Q: The target is linear gramicidin synthase subunit B, from Actinomycetes.

Target sequence: MIRGPAWFRRRRLERELTEVWCAVLRRERIGRTDRFADLGGDSIAAVRIVNALADRLGTDLSVRVLLETQTVAGMAERVLAPGDGEAGP

Starting nanobody, numbered sequentially: QVQLVESGGGLVQAGDSLRLACAASGITGIIDWMGWFRQAPGKEREYIARIDGSDGNTYYADSVKGRYTISRDNAKNTAYLQMNSLKPEDTANYYCAADVVDDEGRLYPGDDYWGQGTQVTVSS

Predicted structure:
Amino acid sequence: MIRGPAWFRRRRLERELTEVWCAVLRRERIGRTDRFADLGGDSIAAVRIVNALADRLGTDLSVRVLLETQTVAGMAERVLAPGDGEAGP
Amino acid sequence: QVQLVESGGGLVQAGDSLRLACAASGITGIIDWMGWFRQAPGKEREYIARIDGSDGNTYYADSVKGRYTISRDNAKNTAYLQMNSLKPEDTANYYCAADVVDDEGRLYPGDDYWGQGTQVTVSS
């Protein structure tokens, strides 16, 4: 398995997120910056996506993270940010 | 079915140059990026270089900056890796990788694509 540079790990994660978003939103394809709401996403879809991702990635993603970031790209960025690497106070 | 085929590897002497090619076939959309990775014996695969499909920008790992140049021929869906001033430590199996999006830039679910590799051996 390749560890890869940060840009590569982000692109791999975006494809994982895309798979789940496509399945829940019933889309064949989505753009990495398409907004969740514009794709027909609602609170039920958000919960379904977060639950599927928790099972698949083993990570603590929340509905709030999805709703704040609105995009596959934004969600991937949030997942890959260091857990204690938040910008100052 | 997308397939990536590397070519251009071989046995060369330290200081020599080689040019690798990665030909993509079966593309049903647009190549989002193409790049090169290598794996030396007993080591994990490492990233070398990439070229982005949208803007043609190129990026390099520090280990090869200044010696390697990535380029592409969009008409042939082919990326090239020009490797200059080769060193014995560049000996590795070189793999091409790529990702594909649709005509509107949307991601397909699933994994990126990889070639089978081409061996580069640099003797001292």
């Amino acid at each position: 398995m390749i560890r890869g540079p940060a840009w590569f790990r982000r692109r791999r994660l975006e494809r994982e997120l895309t798979e789940v978003w496509c399945a829940v939103l019933r889309r064949e394809r989505i753009g990495r910056t398409d907004r969740f709401a514009d794709l027909g996403g609602d609170s039920i879809a958000a919960v379904r996506i977060v639950n599927a991702l928790a099972d698949r990635l083993g990570t603590d993603l929340s509905v709030r993270v999805l709703l704040e970031t609105q995009t596959v790209a934004g969600m991937a960025e949030r997942v890959l940010a260091p857990g204690d690497g938040e910008a100052g106070p | 079915q997308v397939q990536l085929v590397e070519s251009g590897g071989g046995l060369v002497q330290a200081g020599d140059s080689l040019r690798l090619a990665c030909a993509a076939s079966g593309i049903t959309g647009i190549i989002d990026w193409m790049g090169w990775f290598r794996q030396a014996p007993g080591k994990e695969r490492e990233y070398i270089a990439r070229i982005d499909g949208s803007d043609g920008n190129t990026y390099y790992a520090d280990s090869v900056k200044g010696r390697y140049t990535i380029s592409r021929d969009n008409a042939k869906n082919t990326a090239y890796l020009q490797m200059n001033s080769l060193k014995p430590e560049d000996t590795a199996n070189y793999y091409c990788a790529a990702d594909v999006v649709d005509d509107e830039g949307r991601l397909y679910p699933g994994d990126d694509y990889w070639g089978q590799g081409t061996q580069v051996t640099v003797s001292s």

A: Every structure and binding effect discussed here is computed, not measured.

Q: The first step is D102S, in the binder's CDR3. D102 lies against the target's R29 and forms a salt bridge with it. What happens?

A: The swap is predicted to be neutral, so the parent sequence stays. Serine hardly reaches R29, which suggests this salt bridge contributes little.

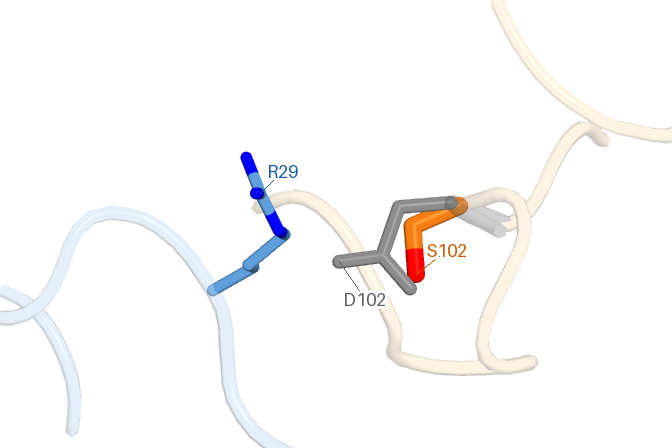
D102S beside target R29, with the old side chain gray, the new one orange and target residues blue. These views use one predicted model apiece and draw its polar contacts as dashes; a bond that most other predictions lack is treated as absent in the text.

Q: What about Y108W? Y108 touches target R29 and hydrogen-bonds to target R15 through its backbone.

A: Predicted binding is essentially unchanged, and tyrosine stays. Tryptophan makes the same contacts, so its larger ring seems to add nothing.

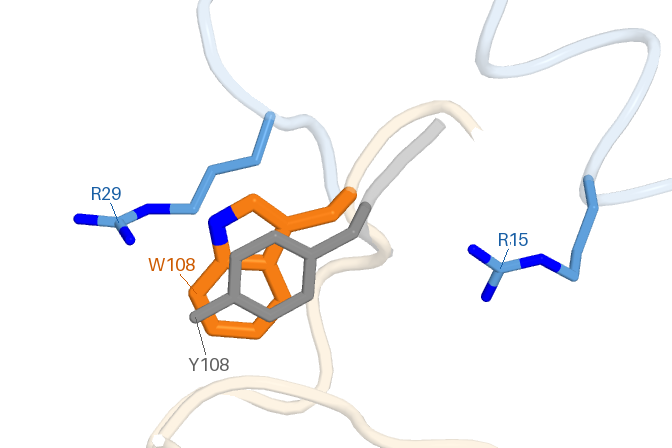
Y108W with target R15 and R29.

Q: In CDR2, R50 rests against target W7, near the like charge of target R11. How does R50G fare?

A: It is predicted to be severely damaging and is dropped. The variant has no reliably modelled placement on the target. Possibly the packing against W7 matters more than any charge repulsion, or glycine loosens the binder locally.

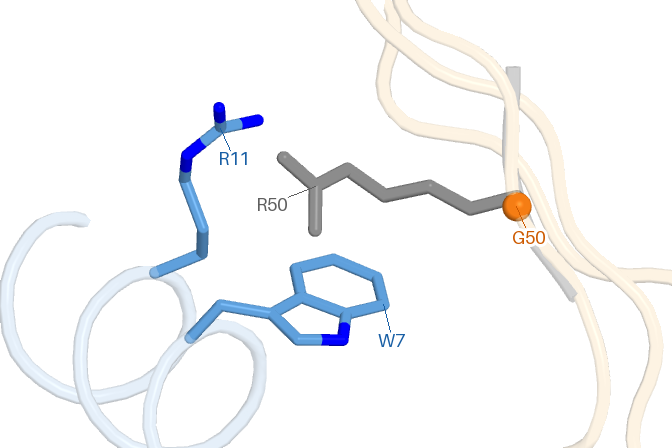
R50G laid onto the parent sequence's pose, with target W7 and R11.

Q: Back in CDR3, D112 forms a salt bridge with target R12. What does D112F do?

A: It is predicted to bind better and becomes the parent sequence. Phenylalanine contacts F8, R11, R12 and R15 on the target's helix. Arginines have long aliphatic stems and flat charged tips, so together with F8 they probably make a good seat for a ring.

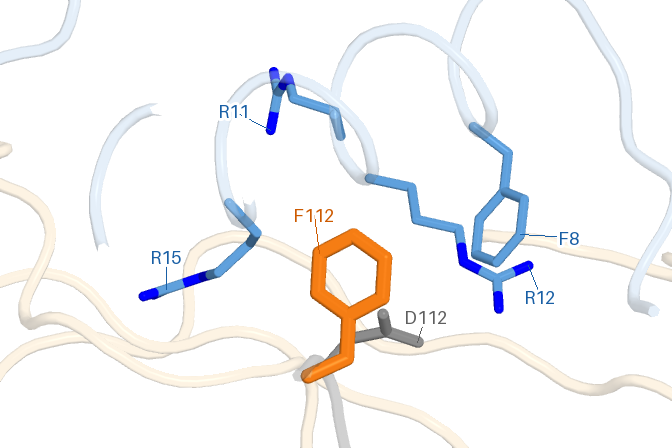
D112F with target F8, R11, R12 and R15.

Q: And L107Y? L107 touches target R15, T18 and R32, and shares a backbone hydrogen bond with target I30.

A: Predicted binding is improved, and the swap is carried forward. Tyrosine keeps those contacts while also touching and hydrogen-bonding to target E14. A ring with a polar tip appears to suit this charged patch.

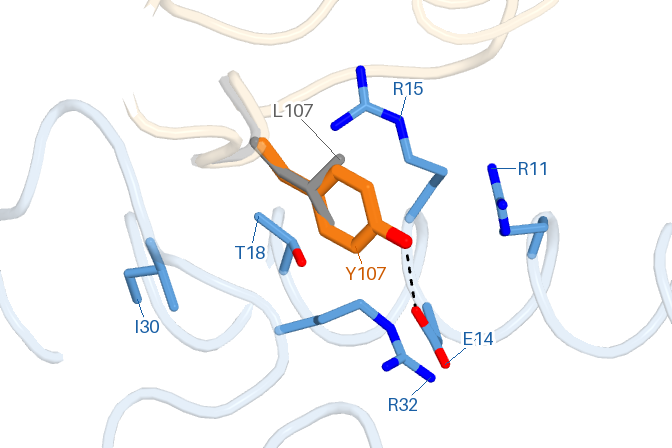
L107Y with target R11, E14, R15, T18, I30 and R32.

Q: P109 sits against target E19 and C22. What comes of P109E?

A: This variant is predicted to bind worse, so proline stays. Glutamate gives up both contacts and only grazes target R15. The loop may miss proline's rigidity, and an acid near E19 may be repelled.

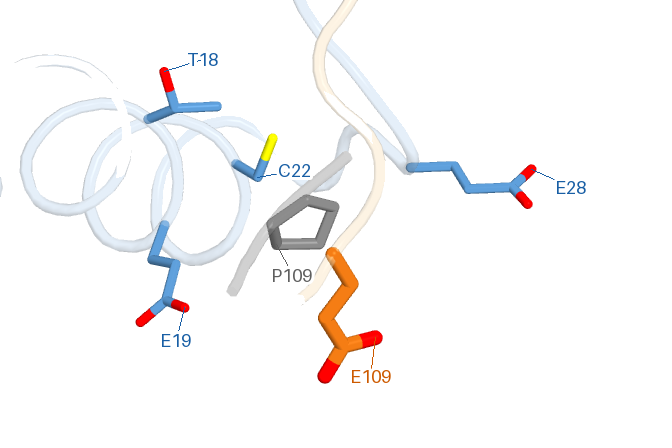
P109E with target T18, E19, C22 and E28.

Q: In CDR1, D32 forms a salt bridge with target R11. How about D32E?

A: It is predicted to be tolerated, without a gain, and is not kept. Glutamate preserves the bridge while some contacts elsewhere rearrange, so either acid seems to serve.

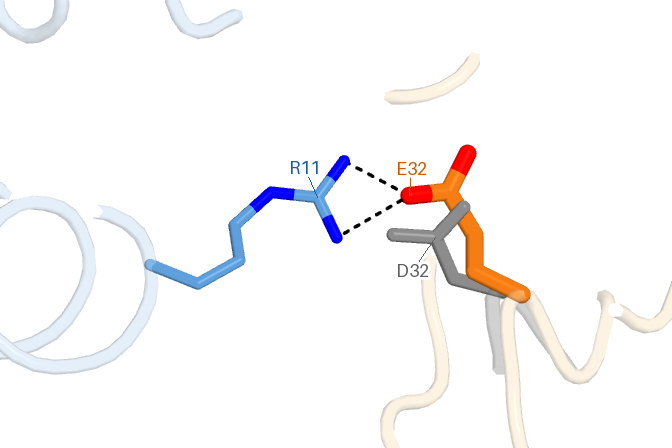
D32E with target R11.

Q: Y108 still touches target R29, with its backbone bonded to target R15. What is the effect of Y108V?

A: The swap is predicted to be advantageous and joins the parent sequence. Valine retains both contacts. The backbones of binder V100 and G110 gain hydrogen bonds to target R15 and E19 respectively, though some packing elsewhere is lost. A small, branched side chain may let the loop settle differently.

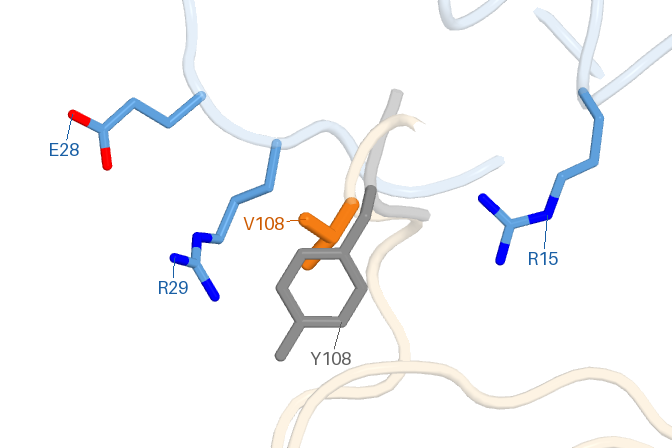
Y108V with target R15, E28 and R29.

Q: F112 lies among target F8, R11, R12 and R15. What if F112D restores the starting residue?

A: Predicted binding is sharply reduced, and phenylalanine stays. Aspartate touches only R12 and R15, and binder D111 loses its salt bridge to R12. Opposite charge alone apparently cannot replace the ring's packing.

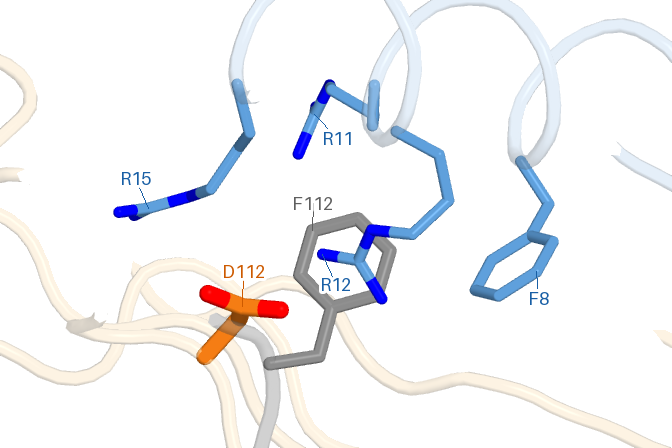
F112D with target F8, R11, R12 and R15.

Q: Next is Y107Q. Y107 contacts target E14, R15, T18 and R32, hydrogen-bonding to E14 and to the backbone of target I30.

A: That is predicted to be strongly deleterious and is discarded. Glutamine keeps the I30 bond and R15 contact and hydrogen-bonds to T18, but loses E14 and R32. The site probably needs tyrosine's reach and breadth as well as its polarity.

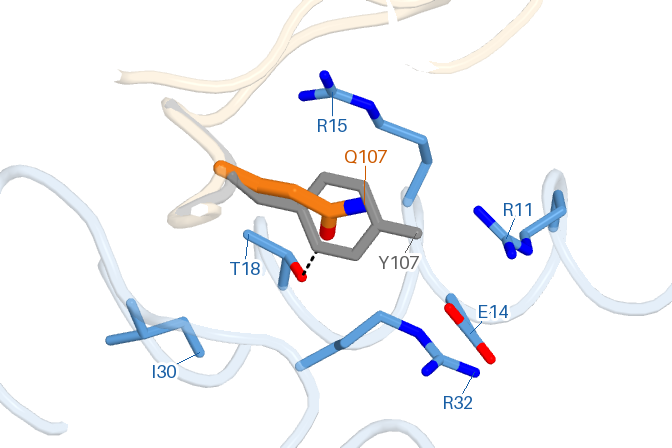
Y107Q with target R11, E14, R15, T18, I30 and R32.

Q: V108 meets target R29 and bonds through its backbone to target R15. How does V108F compare?

A: It is predicted to bind worse, so valine remains. Both contacts persist, but binder G110 loses its bond to target E19. Tyrosine, tryptophan and phenylalanine all have the same partners as valine, so its advantage is likely indirect, through loop shape.

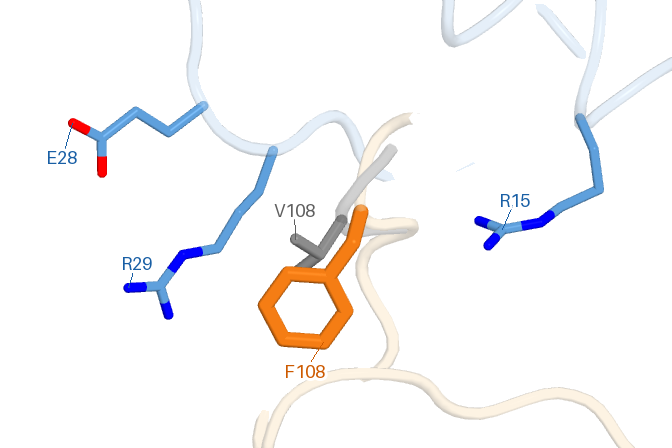
V108F with target R15, E28 and R29.

Q: What about G110P, where glycine's backbone hydrogen-bonds to target E19?

A: Predicted binding is greatly reduced, and the swap is rejected. Proline loses that bond and merely brushes target R15. It has no backbone NH and restricts the chain's angles, either of which could be responsible.

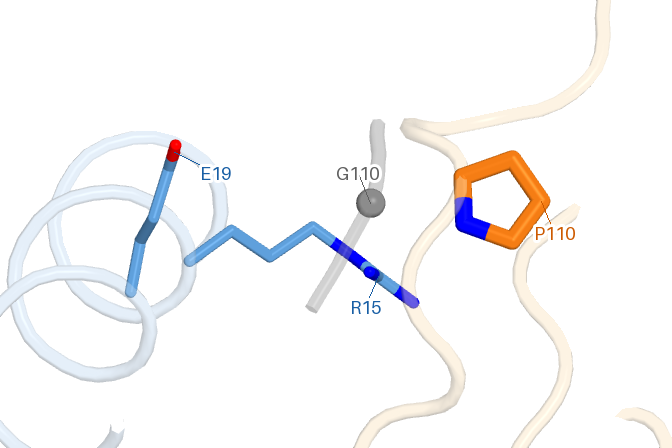
G110P with target R15 and E19.

Q: F112L changes the ring that contacts target F8, R11, R12 and R15. What follows?

A: The variant is predicted to bind far worse, leaving the parent sequence as it is. Leucine reaches F8 and R12 but not R11 or R15, and binder W114 loses contact with F8. Hydrophobicity alone seems insufficient without a broad aromatic face.

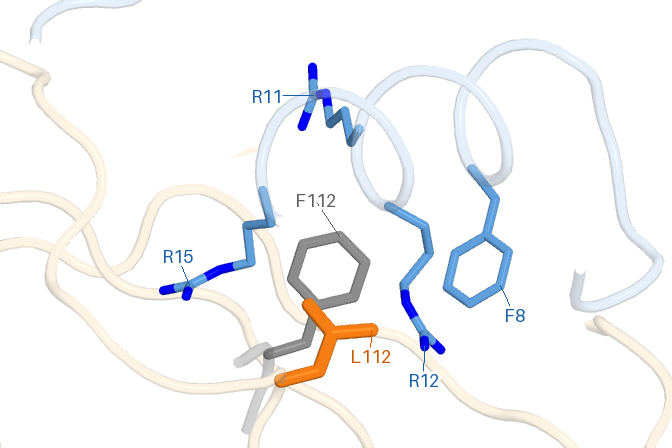
F112L with target F8, R11, R12 and R15.

Q: And G110Y, at the glycine bonded to target E19?

A: It is predicted to be highly damaging and is not adopted. The backbone bonds to target R15 instead of E19. A bulky side chain may force this stretch of the loop to shift.

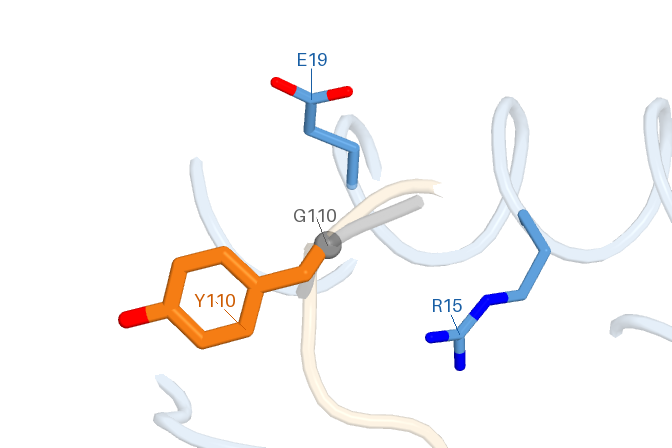
G110Y with target R15 and E19.

Q: R106 lies along the target's loop at R29, I30 and G31, close to R29's positive charge. What does R106W do?

A: Predicted binding is much reduced, so arginine stays. Tryptophan touches the same residues, while binder E104 gains a salt bridge to R29 and binder V108 loses its contact there. These changes do not readily explain so large a drop.

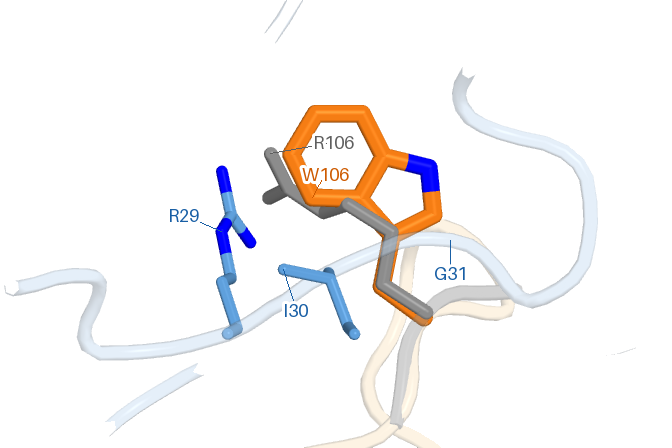
R106W with target R29, I30 and G31.

Q: How does G110T fare, given glycine's backbone bond to target E19?

A: It is predicted to be strongly deleterious, and glycine is retained. Threonine hydrogen-bonds to target R15 through both backbone and side chain, but the E19 bond is gone. Proline and tyrosine lose it too, suggesting that this loop conformation depends on glycine's small size or flexibility.

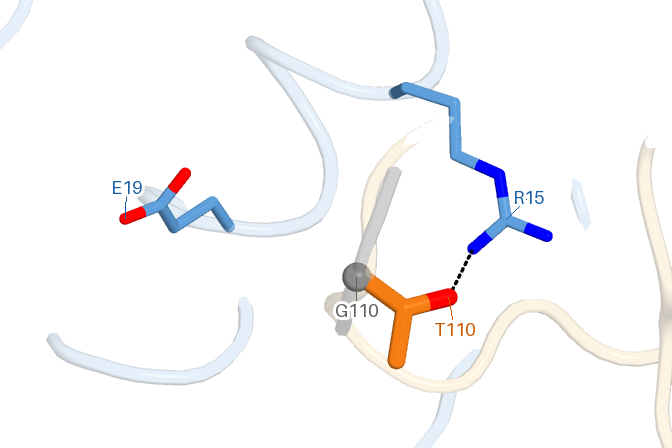
G110T with target R15 and E19.

Q: Which design comes out best overall?

A: The one carrying L107Y/Y108V/D112F, which is predicted to bind far better than the starting nanobody and has a confidently modelled interface.

Its sequence: QVQLVESGGGLVQAGDSLRLACAASGITGIIDWMGWFRQAPGKEREYIARIDGSDGNTYYADSVKGRYTISRDNAKNTAYLQMNSLKPEDTANYYCAADVVDDEGRYVPGDFYWGQGTQVTVSS

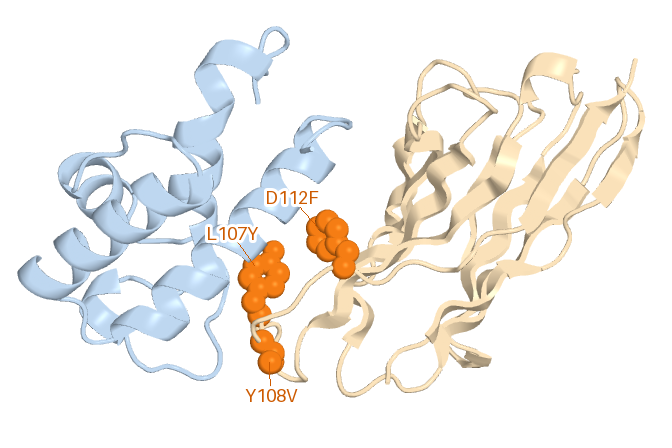
The whole final complex, with the target pale blue, the binder pale orange and the L107Y/Y108V/D112F side chains as orange spheres.

Q: What does this target want from a binder?

A: The predictions favor a CDR3 that spans the target's arginine-rich helix and its loop from R29 to R32. On the binder, they favor phenylalanine at 112, against target F8 and the nearby arginines, and tyrosine at 107, reaching target E14. Between these, compact valine at 108, proline at 109 and glycine at 110 appear to shape the loop.

Binder W33, F37, Y47, R50 and W114 cover the target's W7 and F8 patch, though of these only R50 is probed. Either acid works at binder position 32, and the salt bridge at 102 looks dispensable.

The predictions disfavor aspartate or leucine at 112, glutamine at 107, a ring at 108, glutamate at 109 and each replacement tried for G110. They also favor keeping binder R50 and R106 over glycine and tryptophan respectively: a nearby like charge is not, by itself, a reason to remove an arginine.